Side-chain changes in a nanobody directed at a bacterial DUF3892 domain

The target was a bacterial DUF3892 domain-containing protein, modelled with this sequence: MKIYLITQDLVHGYDTYDSAVVSAESEEDAKNIHPSECVTHIKDGMWMGTFTKGGEYEYTSRNWVSASNLDQVKVQYIGESKRGRGLILSSFNAG

The starting design was a nanobody (VHH) of 113 residues: EVQLVESGGGVVQPGGSLRLSCVASRIGYRLDIMAWYRQTPGNQRDWLATIYSGGETEYADSVKGRFTVSRDNAKNTVYLQMNSLRPEDTALYYCRDLDGGYWGQGTLVTVSS

Predicted complex (target, then binder):
């Protein structure tokens, strides 16, 4: 896997993410990873989470760019990883 | 930095009840998707319950029917109501903010005669 820094400048304020470090297959794949560990995938242009026992729910917090607006995510390659795909760490503005 | 603070732990007899609370240390930090875990010495933290943004709740089989997670948005507080407590519920109890990834320091619950 490759390690990417993902950033965005569209969504600001309290309780928002400005960046994350992710392990992903490509730059395109990295844009599909949300900084919240609650988010597992995209469905019909929506960020989605998965209940612990199965099933999915809409992730409705407005703390990152919309899943329909991933072109606003900036991606920078920063290294290689033996980690599986997913979030490594994030930067969250708690105020 | 945000720090979560658990409270309400203590010593109770088997069959007793306790209510744990979880708050954020920083004014203005909103609690949203929150989970409760517990840990005994030498073991990994065990997931117990989650409350989601929409109010949906989920429970581990070991506590379902005895524990209830809830929240009061006006107080920005999440609760774990623990009923019918058993000696095996003795543990350090943590809340976790799943969006921010923060953990609390834990509050000790001891169920003993």

This design could not be placed on the target with confidence, so it began without a defined interface. All structures and effects described here came from computation, and none was measured by experiment. Residues are numbered sequentially along each chain, not by an antibody scheme. Each candidate was made from, and compared with, the best design up to that point, called the incumbent.

1. For the D99A variant, in CDR3, the interface with the target was predicted to be weaker. Alanine removed a carboxylate and left only a methyl group. Neither design had a reliable pose, so no particular contact could account for the decline, and the starting design remained the incumbent.

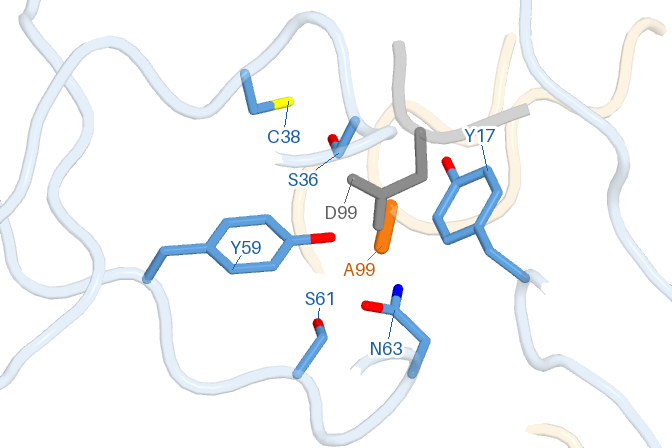
The binder's D99A change near target Y17, S36 and Y59, with the old side chain in gray, the new one in orange and target residues in blue. Here and below, any dashes link polar atoms that lie close in one sampled model; some don't hold up in repeat predictions, and the text doesn't count them.

2. With Y52I in CDR2, the binder was predicted to hold the target more tightly. A defined pose emerged, in which I52 lay against the target's F51 and Y57. A compact, branched hydrocarbon plausibly fitted these aromatic strand residues better than a bulky tyrosine did, although there was no dependable earlier pose for comparison. This candidate became the incumbent.

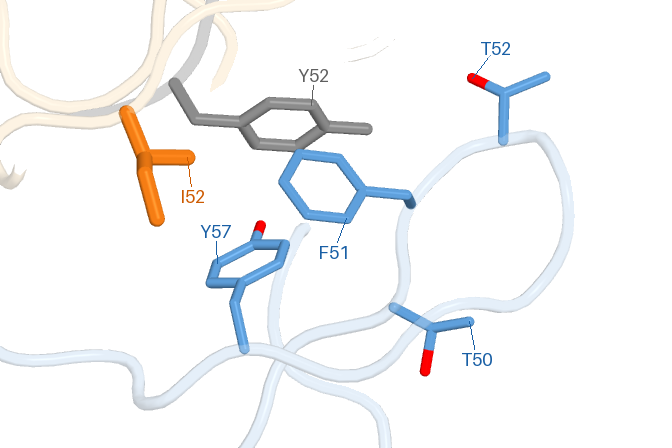
The binder's Y52I change beside target F51 and Y57.

3. The predicted verdict on E56W, also in CDR2, was that binding worsened greatly. The binder's E56 had rested against target F51, and with tryptophan the complex lost its defined pose. An indole might seem a natural partner for phenylalanine, but it may have been too large or rigid for this site. The change was discarded.

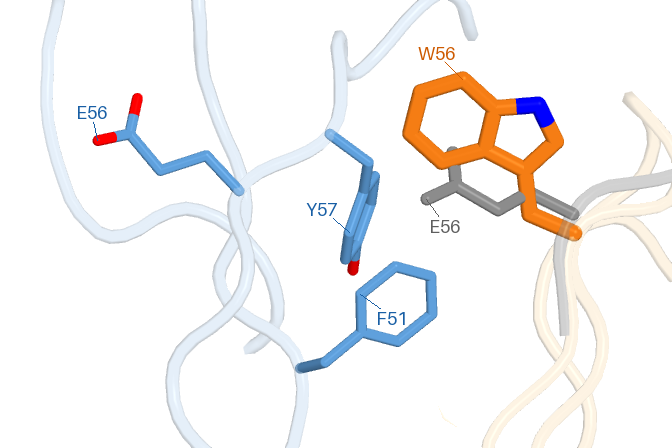
The binder's E56W change near target F51, E56 and Y57.

4. For the T50D variant, in CDR2, the modelled interface was about as strong as before. Aspartate kept threonine's contact with target F51 and added hydrogen bonds to the backbone and side chain of target T52, while binder Y102 came to rest on target F92. However, binder E58 lost its own hydrogen bond to the T52 backbone. The gains and the loss may have cancelled, and threonine was retained.

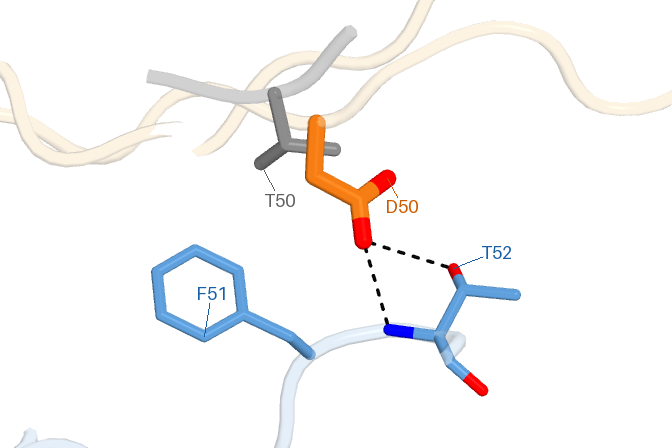
The binder's T50D change beside target F51 and T52.

5. With D99S in CDR3, the binder was expected to hold the target far more loosely. In the incumbent, D99 hydrogen-bonded to target S36 and Y59, lay against that same tyrosine, and bonded through its backbone to target Y17. The serine variant had no dependable pose and was rejected. A short, neutral hydroxyl probably could not replace a carboxylate, which can accept hydrogen bonds from several donors at once.

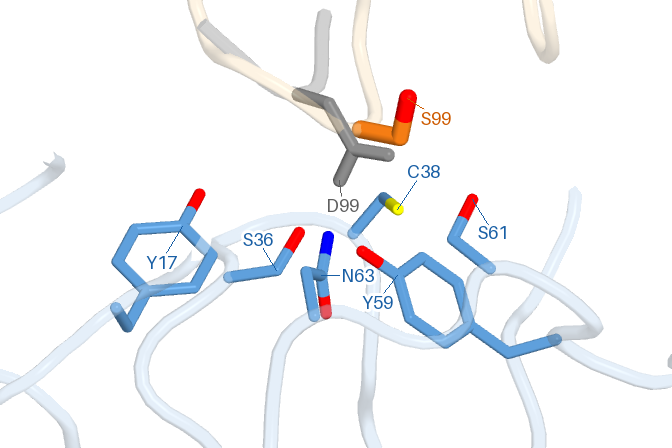
The binder's D99S change among target Y17, S36 and Y59.

6. The computed verdict on D99T was that binding worsened greatly. Threonine offered a hydroxyl together with a methyl group that might have preserved the packing on target Y59, yet the pose again became uncertain. This suggested that the site needed the charge or geometry of aspartate, which stayed in place.

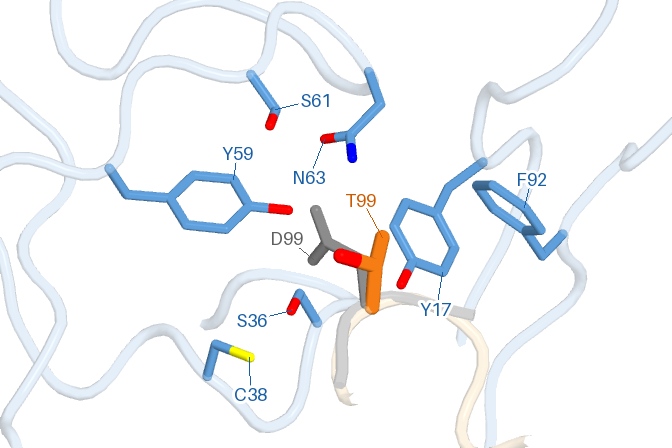
The binder's D99T change near target Y17, S36, Y59 and F92.

7. For the D99Y variant, the predicted interface was far weaker. Tyrosine might have stacked with target Y17 or Y59, but no reliable arrangement of the complex was found. Its ring was presumably too large, and its distant hydroxyl badly placed, to reproduce the hydrogen bonds of aspartate. The incumbent stood.

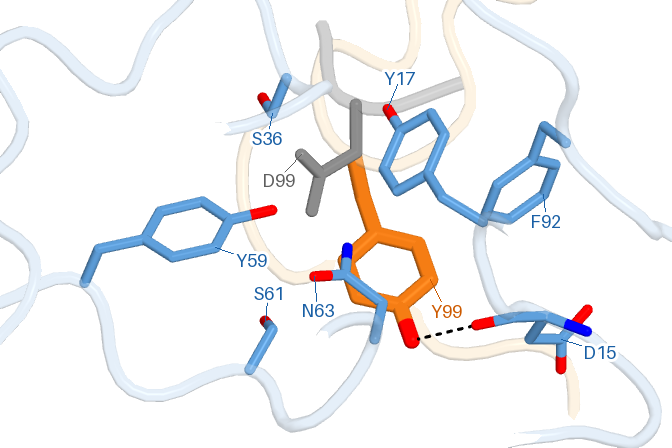
The binder's D99Y change near target D15, Y17, S36 and Y59.

8. With Y59P in CDR2, the binder was predicted to hold the target much as before. Binder Y59 had engaged target K53 through a backbone hydrogen bond, and proline preserved it. Proline has no amide hydrogen but keeps its carbonyl, so the bond probably depended on that oxygen and not on the side chain. The change was not carried forward.

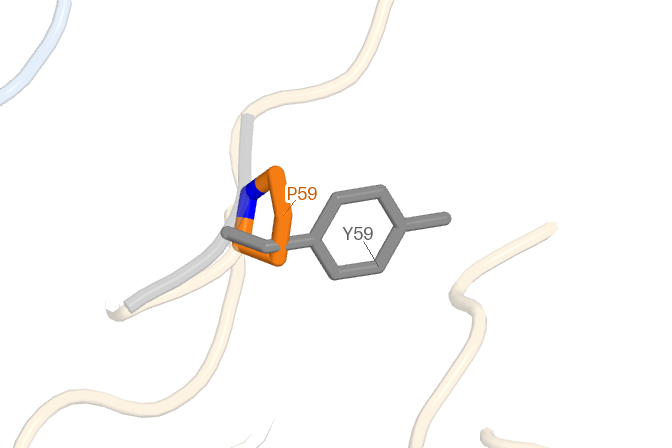
The binder's Y59P change, with no target residue close enough to be drawn.

9. The predicted verdict on D99A, now made in the design carrying I52, was that binding worsened greatly. A methyl group could not make the hydrogen bonds that aspartate formed with target S36 and Y59, and the defined pose disappeared. The decline was steeper than in the starting design, perhaps because there was now an organized interface to lose. D99 was kept.

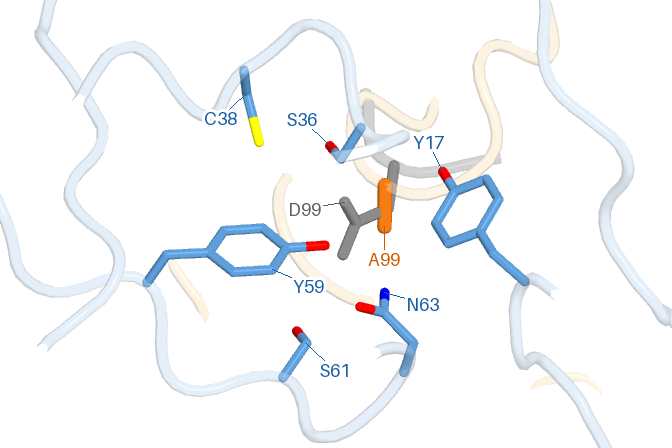
The binder's D99A change among target Y17, S36, Y59 and N63.

10. For the R96K variant, in CDR3, the computed interface was essentially unchanged in strength. Neither arginine nor lysine made a persistent contact with the target. The exchange conserved the positive charge and evidently disturbed little, so the incumbent was retained.

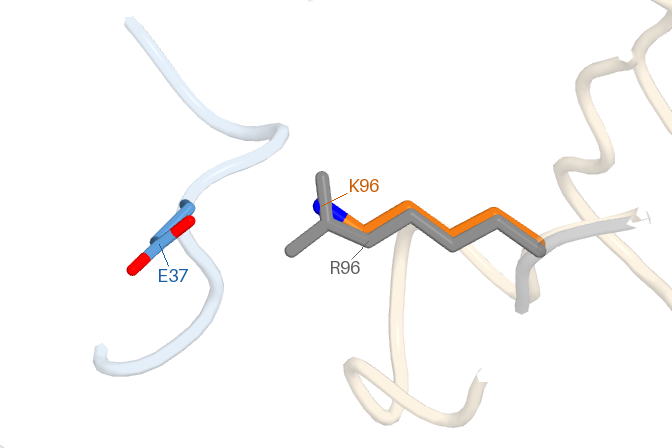
The binder's R96K change near target E37.

11. With S53N in CDR2, the binder was expected to hold the target about as firmly as before. Serine had only grazed target T60, and asparagine found no lasting partner. So marginal a contact apparently cost little to lose, and the change was set aside.

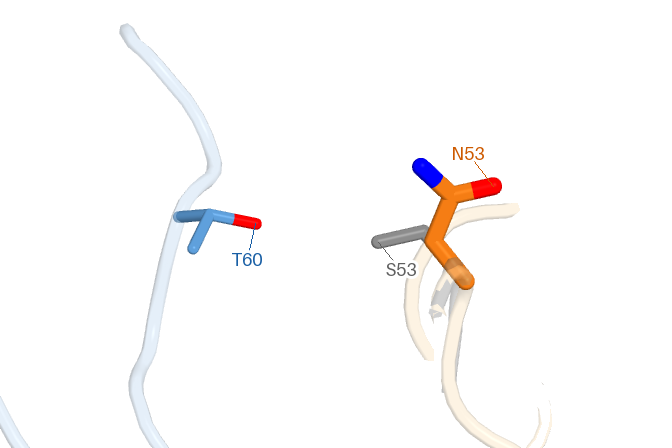
The binder's S53N change near target T60.

12. The predicted verdict on Y59L was that binding held steady. The backbone hydrogen bond to target K53 survived, and binder L98 gained a contact with target C38 without clear benefit. The similar behaviour of tyrosine, proline and leucine implied that this binder side chain mattered little to the interface. Tyrosine was kept.

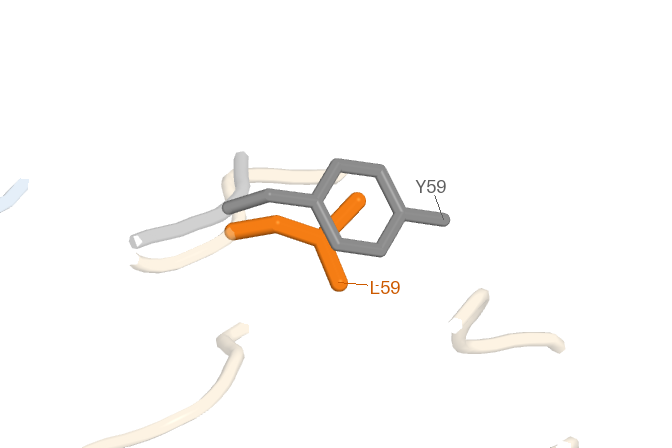
The binder's Y59L change, with no target residue near enough to be shown.

13. For the G100L variant, in CDR3, the interface was predicted to be stronger. Glycine had made no stable contact, whereas leucine nestled against target D15, Y17 and F92, probably covering aromatic surface that had been left open. Elsewhere, binder Y102 settled on target F92, and binder E1 formed a backbone-to-backbone hydrogen bond with target A94. Binder R26 gave up its bond to the A94 backbone and lay against target Y14. This candidate became the incumbent, carrying Y52I/G100L.

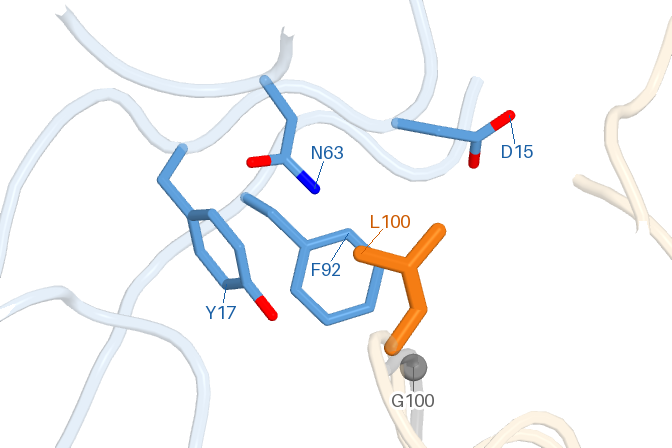
The binder's G100L change beside target D15, Y17 and F92.

14. With I33T in CDR1, the binder was predicted to hold the target far more loosely. Isoleucine had packed against target C38, Y57 and Y59, while the smaller, more polar threonine only brushed Y57. The binder also lost the contacts of E1 with target A94, R26 with target Y14 and Y29 with target D15. These wider losses suggested that the hydrophobic bulk of I33 helped to seat the whole binder, and the change was rejected.

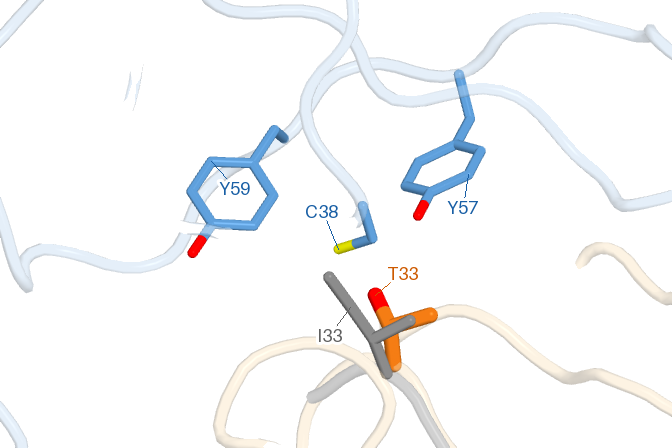
The binder's I33T change beside target C38, Y57 and Y59.

15. The computed verdict on E58D, in CDR2, was that binding improved. Like glutamate, aspartate lay against target F51 and K53 and hydrogen-bonded to the backbone of target T52 and K53. The packing on T52 was lost, as was the backbone bond from binder Y59 to target K53, so the contacts alone did not explain the gain. The shorter acid may have made the same hydrogen bonds with less flexibility to give up. The incumbent now carried Y52I/E58D/G100L.

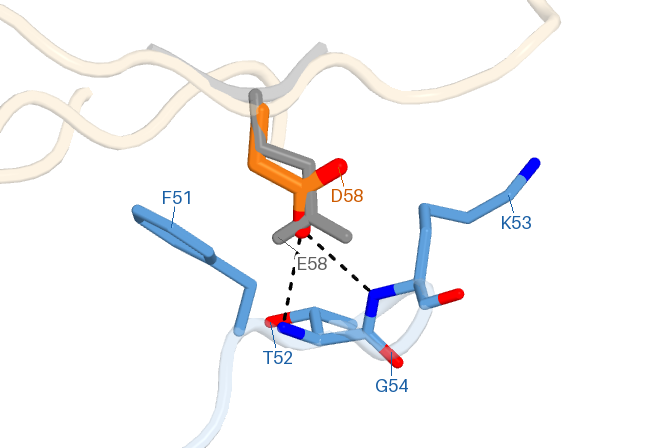
The binder's E58D change beside target F51, T52 and K53.

16. For the D99Y variant of this new incumbent, the modelled interface was far weaker. By this stage the D99 side chain hydrogen-bonded to target Y17, S61 and N63 as well as S36 and Y59. Tyrosine once more left the complex without a credible pose and was discarded. The improvements elsewhere had apparently not relieved the need for a compact carboxylate among these polar groups.

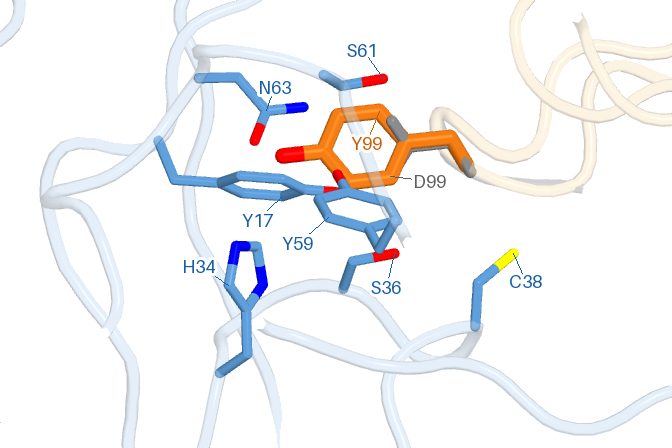
The binder's D99Y change laid onto the earlier design's pose, near target Y17, S36, Y59, S61 and N63.

17. With L100Y in CDR3, the binder was predicted to hold the target more loosely. Tyrosine kept the packing on target D15, Y17 and F92 and added hydrogen bonds to the D15 backbone and to target N63, so the contacts did not account for the decline. The rigid ring may have fitted less well, or its new bonds may not have repaid the cost of removing water from the hydroxyl. Leucine was retained.

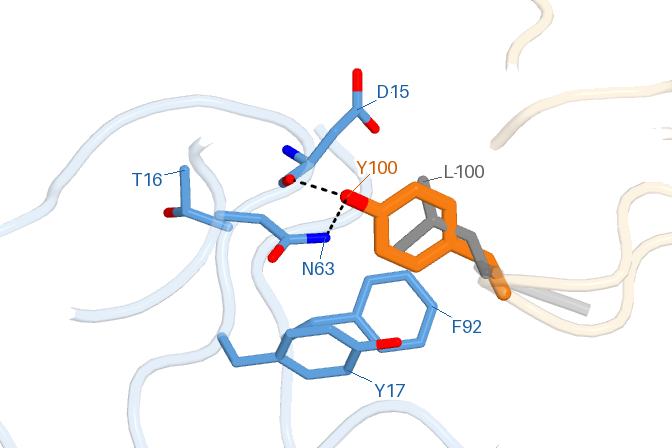
The binder's L100Y change beside target D15, Y17, N63 and F92.

The best design overall was therefore Y52I/E58D/G100L, which had a confidently modelled interface and was predicted to bind far better than the starting design. Its sequence was: EVQLVESGGGVVQPGGSLRLSCVASRIGYRLDIMAWYRQTPGNQRDWLATIISGGETDYADSVKGRFTVSRDNAKNTVYLQMNSLRPEDTALYYCRDLDLGYWGQGTLVTVSS

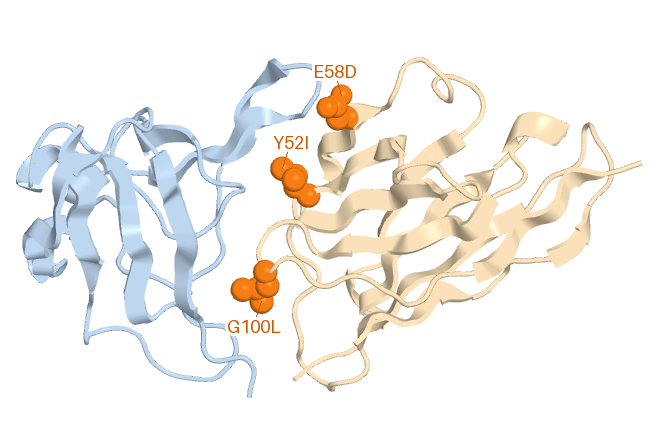
The whole final complex, with the target in pale blue, the binder in pale orange and the side chains that differ from the start as orange spheres.

Taken together, the predictions favored a binder that set aliphatic side chains against the target's aromatic residues and short acids against its hydrogen-bond donors. The aliphatic positions were I33 on target C38, Y57 and Y59, I52 on target F51 and Y57, and L100 on target D15, Y17 and F92. Aspartate was preferred to every alternative tried at binder position 99, among target Y17, S36, Y59, S61 and N63, and to glutamate at position 58, against the backbone of target T52 and K53. Salt bridges from binder R26 to target D15 and from binder D61 to target K53 also featured in the model, although neither binder residue was varied.

The changes tried at binder positions 50, 53, 59 and 96 made little predicted difference. The predictions argued against replacing D99, putting a smaller polar residue at 33, leaving glycine at 100, or using tyrosine at 52 or 100 or tryptophan at 56. On this surface they favored side chains of fitting size over larger rings or additional hydrogen bonds for their own sake.